Client: A tyrosine sits on a helix at this site, with a leucine and an arginine nearby. The protein is an archaeal transcription factor TFIIB cyclin-like domain-containing protein, and my binder is a nanobody, numbered sequentially rather than by an antibody scheme.

Target: MVIELDIRIPTVDPIKCIARIANQINLNQKIKQKAIKIMNAAIKSALSAGKSPMGLAASTLYLSCLINGCNNMGQTVFAQTAGVTEVTIRNICKNLRNHLDLS

Starting nanobody: QVQLVESGGGLVQAGGSLTLSCVASGRDFSLDAMGWFRQAPGKEREFVAAISRSGGSTNYADSVKGRFTISRDDAKNTVYLQMNSLKPEETAVYYCAAGLGDTIGPNPDEYDYWGQGTQVTVSS

The predicted pose of the binder on its target:
């Protein structure tokens, strides 16, 4: 039990993770804004629970790129930048696509 | 429901040709890469070919390069495999698969959806 010392790492905000990844690989504002919209929908629909914030961020950015046509950005780039696996990205994207309207 | 349905299989003599089709339904597959795998009795599923969501990238198993051509028609949600100069060892059930956008590699675990398969039999 943690009594009065909070020794845990601060909770990472998935929206801030989107900005960090997008800036690191120089994604434009259109891509970033669409990813934030997808992330907010995921949070509102309770699809974010139990998922890595960096994994969610990478996945929403990758989906945004697919939708907006940045065809030369693959799963590997987002996985490496976010420090997650391609499997994580594929699983999160599959879940988001099955439950959200991404248009 | 996401469904992939293969067709065009059958019996053909060695040296002959077949065109396989895979029709996708249940969602817009414009964000998906599409692939073909095959499985002979008692063997593991083997990569044949894949095409990226835009059609700009393709990947072929070495054993089929120059003889097989993968293509897609997104207006019809259909992917095709043109198979020429068929050999008896290519007798197998052929499966259509779908993965996320840039999934054109040979590892079947990277593909999320699979069809039921269509039998191709190449006789001597």
């Amino acid at each position: 039990m943690v009594i009065e010392l909070d020794i845990r790492i601060p909770t990472v905000d998935p929206i801030k993770c989107i900005a960090r990844i997008a800036n690191q690989i120089n994604l434009n504002q259109k891509i970033k804004q669409k990813a934030i919209k997808i992330m907010n929908a995921a949070i509102k629909s309770a699809l974010s629970a139990g998922k890595s914030p960096m994994g969610l961020a990478a996945s929403t950015l990758y989906l945004s790129c697919l939708i907006n046509g940045c065809n030369n950005m693959g799963q590997t780039v987002f996985a490496q930048t976010a420090g997650v696996t391609e499997v994580t990205i594929r699983n999160i994207c599959k879940n988001l696509r099955n439950h959200l309207d991404l248009s | 429901q996401v469904q992939l349905v293969e067709s065009g299989g059958g019996l053909v003599q060695a040296g002959g040709s077949l065109t396989l089709s895979c029709v996708a339904s249940g969602r817009d597959f414009s964000l998906d890469a599409m692939g073909w795998f095959r499985q002979a009795p008692g063997k593991e599923r083997e990569f044949v070919a894949a095409i990226s969501r835009s059609g700009g990238s393709t990947n072929y198993a070495d054993s089929v390069k120059g003889r097989f051509t993968i293509s897609r028609d997104d207006a019809k949600n259909t992917v095709y495999l043109q198979m020429n100069s068929l050999k008896p060892e290519e007798t197998a059930v052929y499966y259509c698969a779908a993965g996320l956008g840039d999934t054109i590699g040979p590892n079947p675990d990277e593909y999320d959806y699979w069809g039921q398969g269509t039998q191709v039999t190449v006789s001597s």

Consultant: Every structure and outcome here is a computed prediction, with no assay behind it. Each design is compared with the parent, meaning the best so far.

Client: What does L100I do in CDR3?

Consultant: It brings a large predicted loss. Leu100 rests against target Tyr62, Leu66, Cys93 and Arg97, whereas the isoleucine design has no reliable placement. Branching nearer the backbone may fit poorly in this parent.

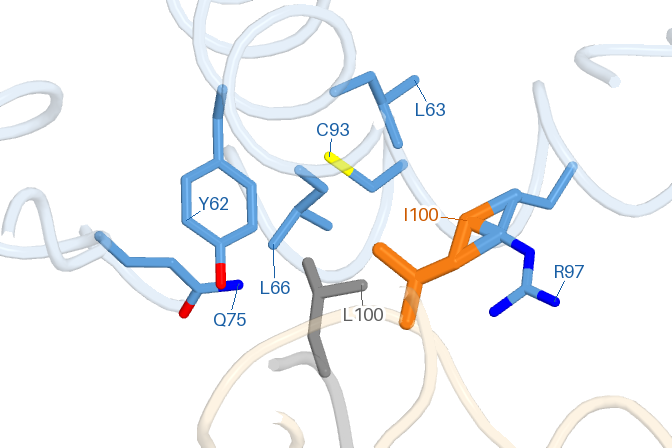
L100I by target Tyr62, Leu66 and Cys93, with the old side chain gray, the new orange and target residues blue. Dashes in these pictures mark polar contacts in a single prediction; a bond that most other predictions lack is treated as absent in the text.

Client: And S54N in CDR2?

Consultant: The modelled interface improves, making this the parent. Neither residue holds a lasting contact, so the effect seems indirect. Binder Leu100 trades target Leu66 for Gln75 and Arg90, and binder Gly101 gains a backbone hydrogen bond to target Tyr62.

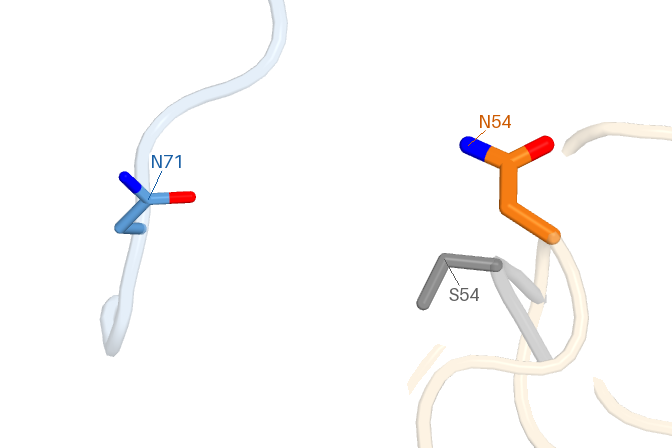
S54N near target Asn71.

Client: What about D28F in CDR1?

Consultant: That is expected to be a weaker binder. Asp28 only grazes target Arg97. Phenylalanine reaches target Leu102 and Ser103, but binder Arg27 loses its contact with Arg97, perhaps outweighing the new packing.

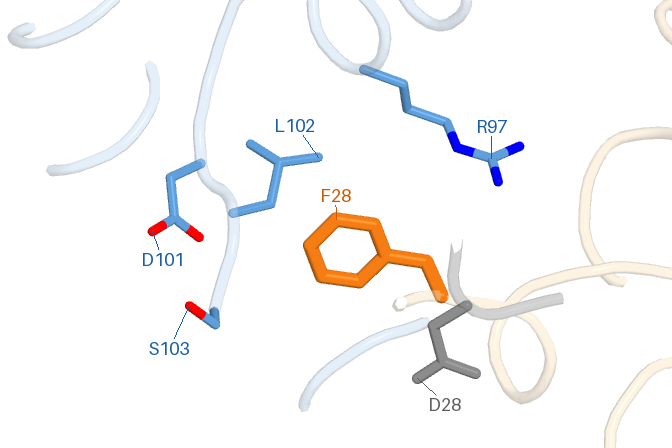
D28F with target Arg97, Leu102 and Ser103.

Client: G101W and E110Q together, in CDR3?

Consultant: The modelled interface deteriorates sharply, leaving no dependable pose. In the parent, Gly101 bonds to target Tyr62 and Glu110 lies against target Arg90. Added bulk or lost charge could be responsible.

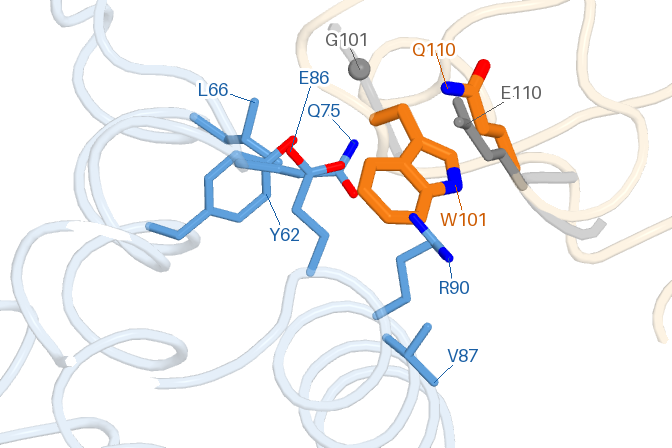
G101W and E110Q overlaid on the parent's pose, near target Tyr62 and Arg90.

Client: Y113R, at the end of CDR3?

Consultant: It is predicted to be damaging. Tyr113 leans on target Lys94 and hydrogen-bonds to Asn98. Arginine keeps neither contact, possibly repelled by Lys94 and Arg97, and binder Arg27 also stops packing against Arg97.

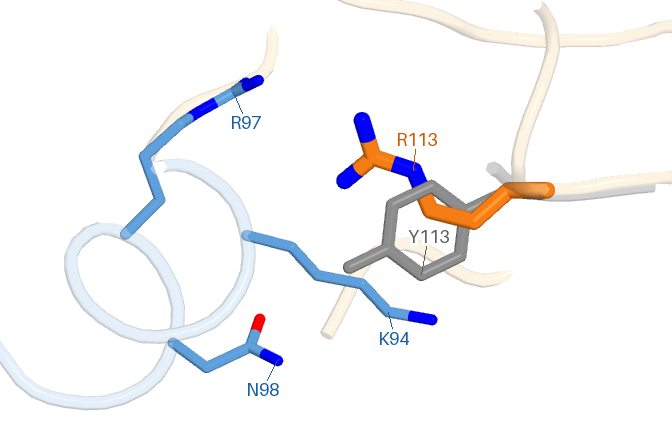
Y113R beside target Lys94, Arg97 and Asn98.

Client: How does T103D fare in CDR3?

Consultant: It is expected to be a much weaker binder, with an uncertain pose. Thr103 hydrogen-bonds to target Gln75. Aspartate may be a poor substitute because it puts negative charge near target Glu86.

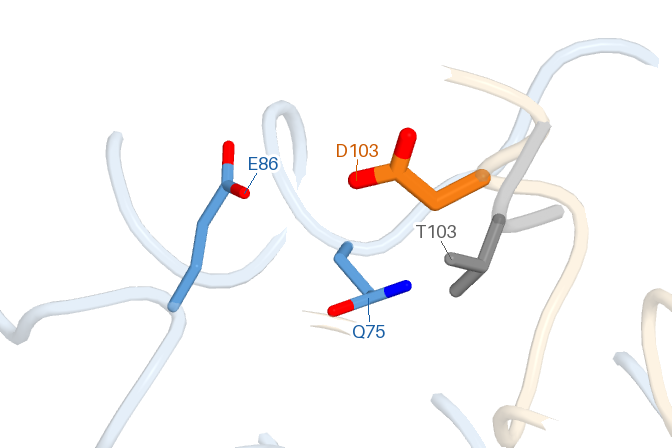
T103D overlaid on the parent's pose, near target Gln75 and Glu86.

Client: And R53Y in CDR2?

Consultant: A predicted gain, and it is carried forward. Arg53 touches target Leu66 and hydrogen-bonds to its backbone. Tyrosine keeps only the packing, which suggests an uncharged ring suits this hydrophobic spot better.

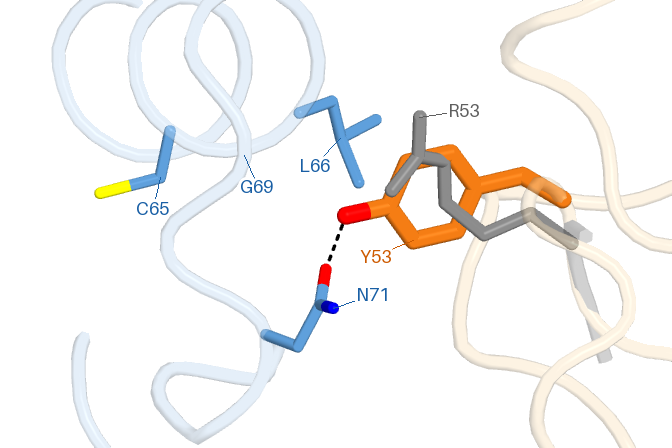
R53Y beside target Leu66 and Asn71.

Client: What happens with D102A in CDR3?

Consultant: The predicted loss is severe, and the nanobody's position becomes unclear. Asp102 hydrogen-bonds to target Tyr62 and to both side chain and backbone of Gln75, while nestling against Gly74. Alanine's methyl cannot hydrogen-bond, which likely undoes this anchor.

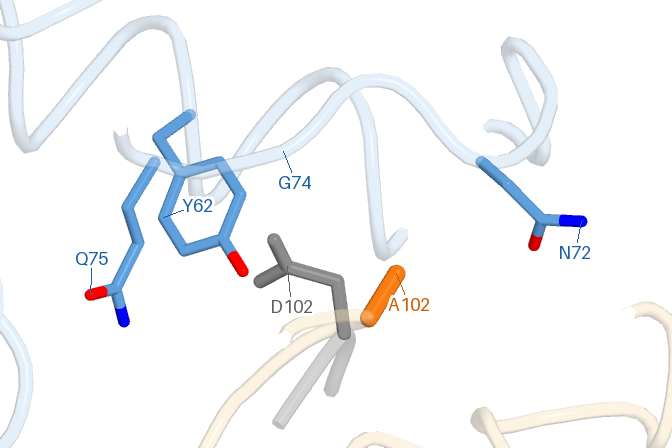
D102A with target Tyr62, Gly74 and Gln75.

Client: R27L with D32N, both in CDR1?

Consultant: The pair is expected to make a weaker binder. Leu27 gives up Arg27's contact with target Arg97, removing a like-charge pairing, while Asn32 reduces Asp32's salt bridge with Arg97 to a hydrogen bond. The lost bridge is a plausible cause, though neither mutation is isolated.

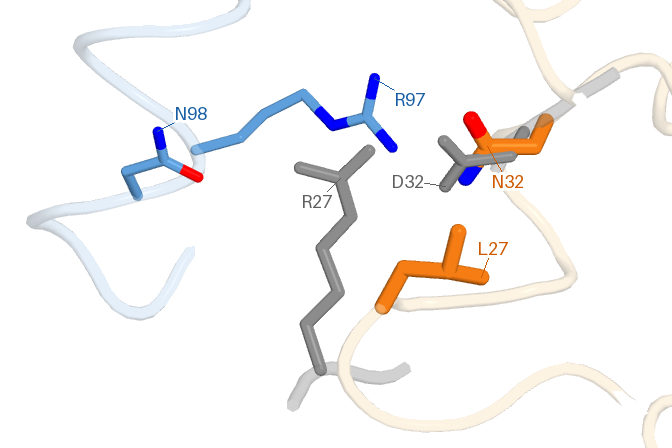
R27L and D32N near target Arg97 and Asn98.

Client: G101R in CDR3?

Consultant: It is predicted to be very damaging, with no credible pose. Gly101 brings its backbone up to target Tyr62, and a long side chain may find no room there.

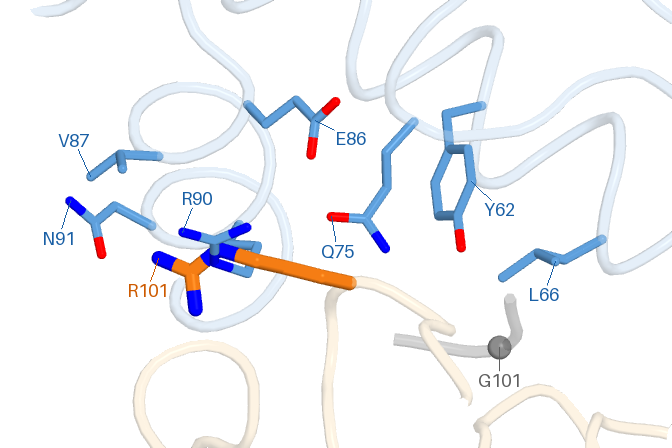
G101R overlaid on the parent's pose, near target Tyr62, Leu66 and Arg90.

Client: What about L100G, next door?

Consultant: The modelled interface deteriorates badly, and the placement is doubtful. Leu100 fills the space among target Tyr62, Gln75, Arg90 and Cys93. Glycine would presumably leave a cavity and loosen the loop.

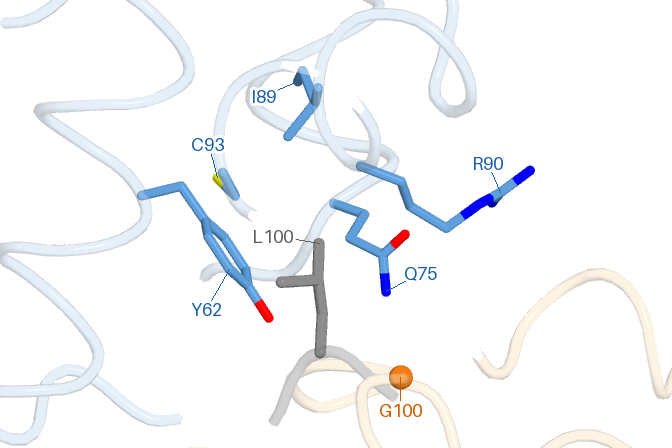
L100G overlaid on the parent's pose, among target Tyr62, Gln75, Arg90 and Cys93.

Client: R27E in CDR1, plus D112E in CDR3?

Consultant: Together they give a large predicted loss and no trustworthy pose. Arg27 lies against target Arg97, and Asp112 against target Lys94. Glutamates would seem to complement both, so the contacts don't explain this.

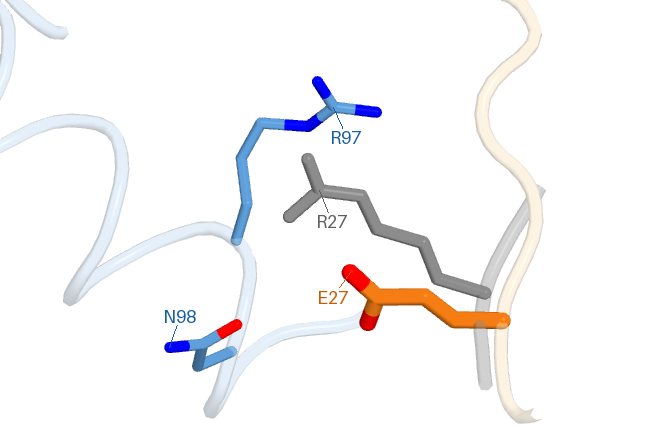
R27E overlaid on the parent's pose, near target Arg97 and Asn98.

Client: And L31D in CDR1?

Consultant: That design is expected to be a far weaker binder, without a settled pose. Leu31 covers target Leu66 and Ile67, where a carboxylate would probably shed water without finding a polar partner.

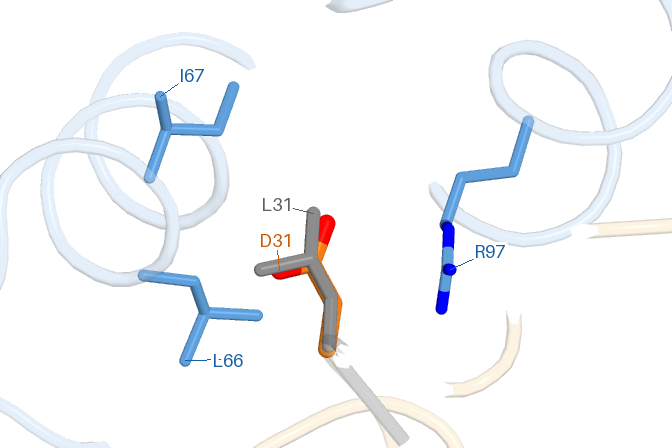
L31D overlaid on the parent's pose, by target Leu66 and Ile67.

Client: L31Y with D32W, in the same loop?

Consultant: These are predicted to be highly damaging. Tyr31 still covers target Leu66 and Ile67, but Trp32 replaces the salt bridge to target Arg97 with packing. Binder Asp112 takes up a bridge to Arg97, and binder Arg27 loses that contact. Crowding or the missing Asp32 charge could be to blame.

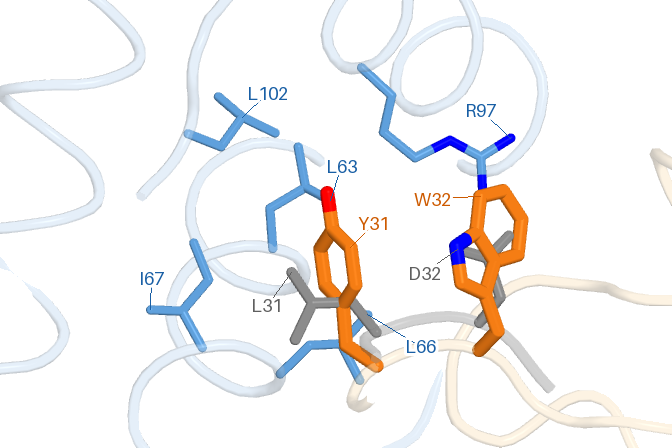
L31Y and D32W with target Leu66, Ile67 and Arg97.

Client: L100I combined with P108L, in CDR3?

Consultant: The combination is predicted to be advantageous and becomes the parent. Ile100 keeps target Tyr62 and Arg90, swaps packing on Gln75 and Cys93 for Leu66 and Arg97, and makes backbone hydrogen bonds to Tyr62 and Gln75. Binder Leu31 also reaches Arg97. Binder Gly101 loses its bond, Asp102 its packing against Gln75, and Glu110 its like-charge approach to target Glu86.

Neither Pro108 nor Leu108 has a stable contact, though removing proline might let the loop adjust. L100I alone was a large predicted loss before the CDR2 mutations, so context seems to matter, and neither mutation here earns sole credit.

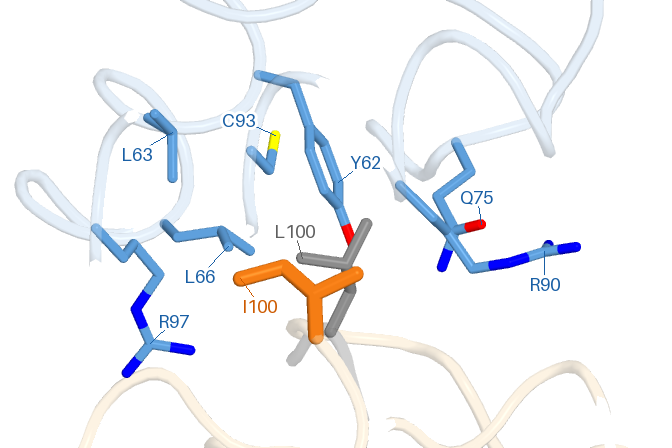
L100I among target Tyr62, Leu66, Gln75, Arg90 and Arg97.

Client: And G101L in CDR3?

Consultant: A steep predicted loss, with the pose in doubt. Gly101 now only brushes target Tyr62 and Leu66. As with tryptophan and arginine, the side chain may lack space, or the loop may need glycine's flexibility.

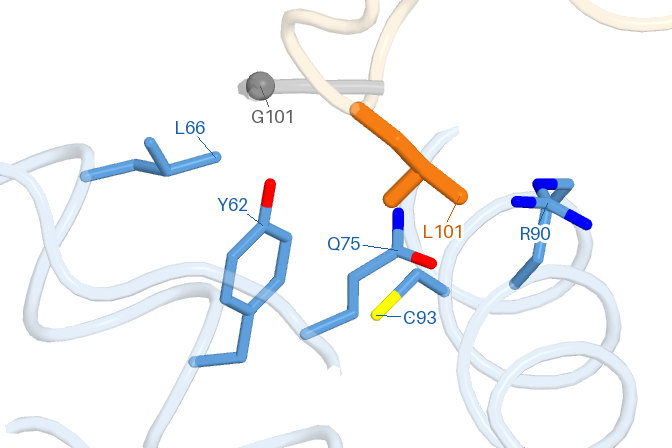
G101L near target Tyr62 and Leu66.

Client: Which design is best overall?

Consultant: The one carrying R53Y, S54N, L100I and P108L. It is expected to be a much stronger binder than the start, and its interface is modelled with confidence.

Final nanobody: QVQLVESGGGLVQAGGSLTLSCVASGRDFSLDAMGWFRQAPGKEREFVAAISYNGGSTNYADSVKGRFTISRDDAKNTVYLQMNSLKPEETAVYYCAAGIGDTIGPNLDEYDYWGQGTQVTVSS

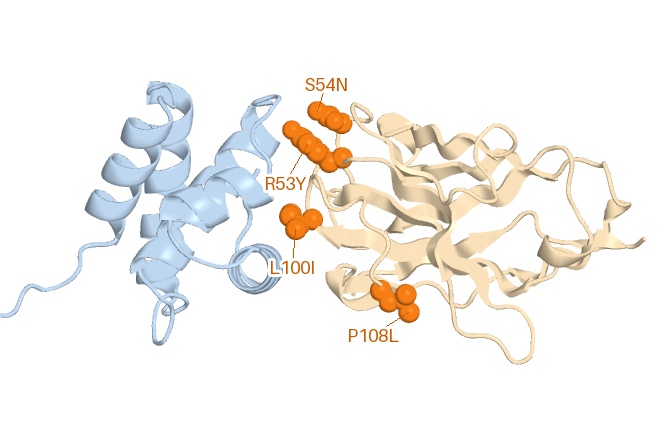
The final complex, with the target pale blue, the binder pale orange and side chains differing from the start as orange spheres.

Client: So what does this target want?

Consultant: The predictions favor a CDR3 fitted around target Tyr62 and Gln75: a branched hydrophobic residue at binder position 100, leucine or isoleucine depending on context, then Gly101, with Asp102 and Thr103 supplying hydrogen bonds. Target Leu66 and Ile67 suit hydrophobic cover from binder Leu31, with Tyr53 also on Leu66. Binder Asp32 pairs with target Arg97, Tyr113 bonds to Asn98, and Glu110 and Asp112 lie against Arg90 and Lys94. Away from direct contact, the predictions favor binder Asn54, and Leu108 alongside Ile100.

They disfavor bulk at binder position 101, stripping the side chains at 100 or 102, aspartate at 31 or 103, phenylalanine at 28 and arginine at 113. Both designs that replace Asp32 are predicted losses, although each carries another mutation.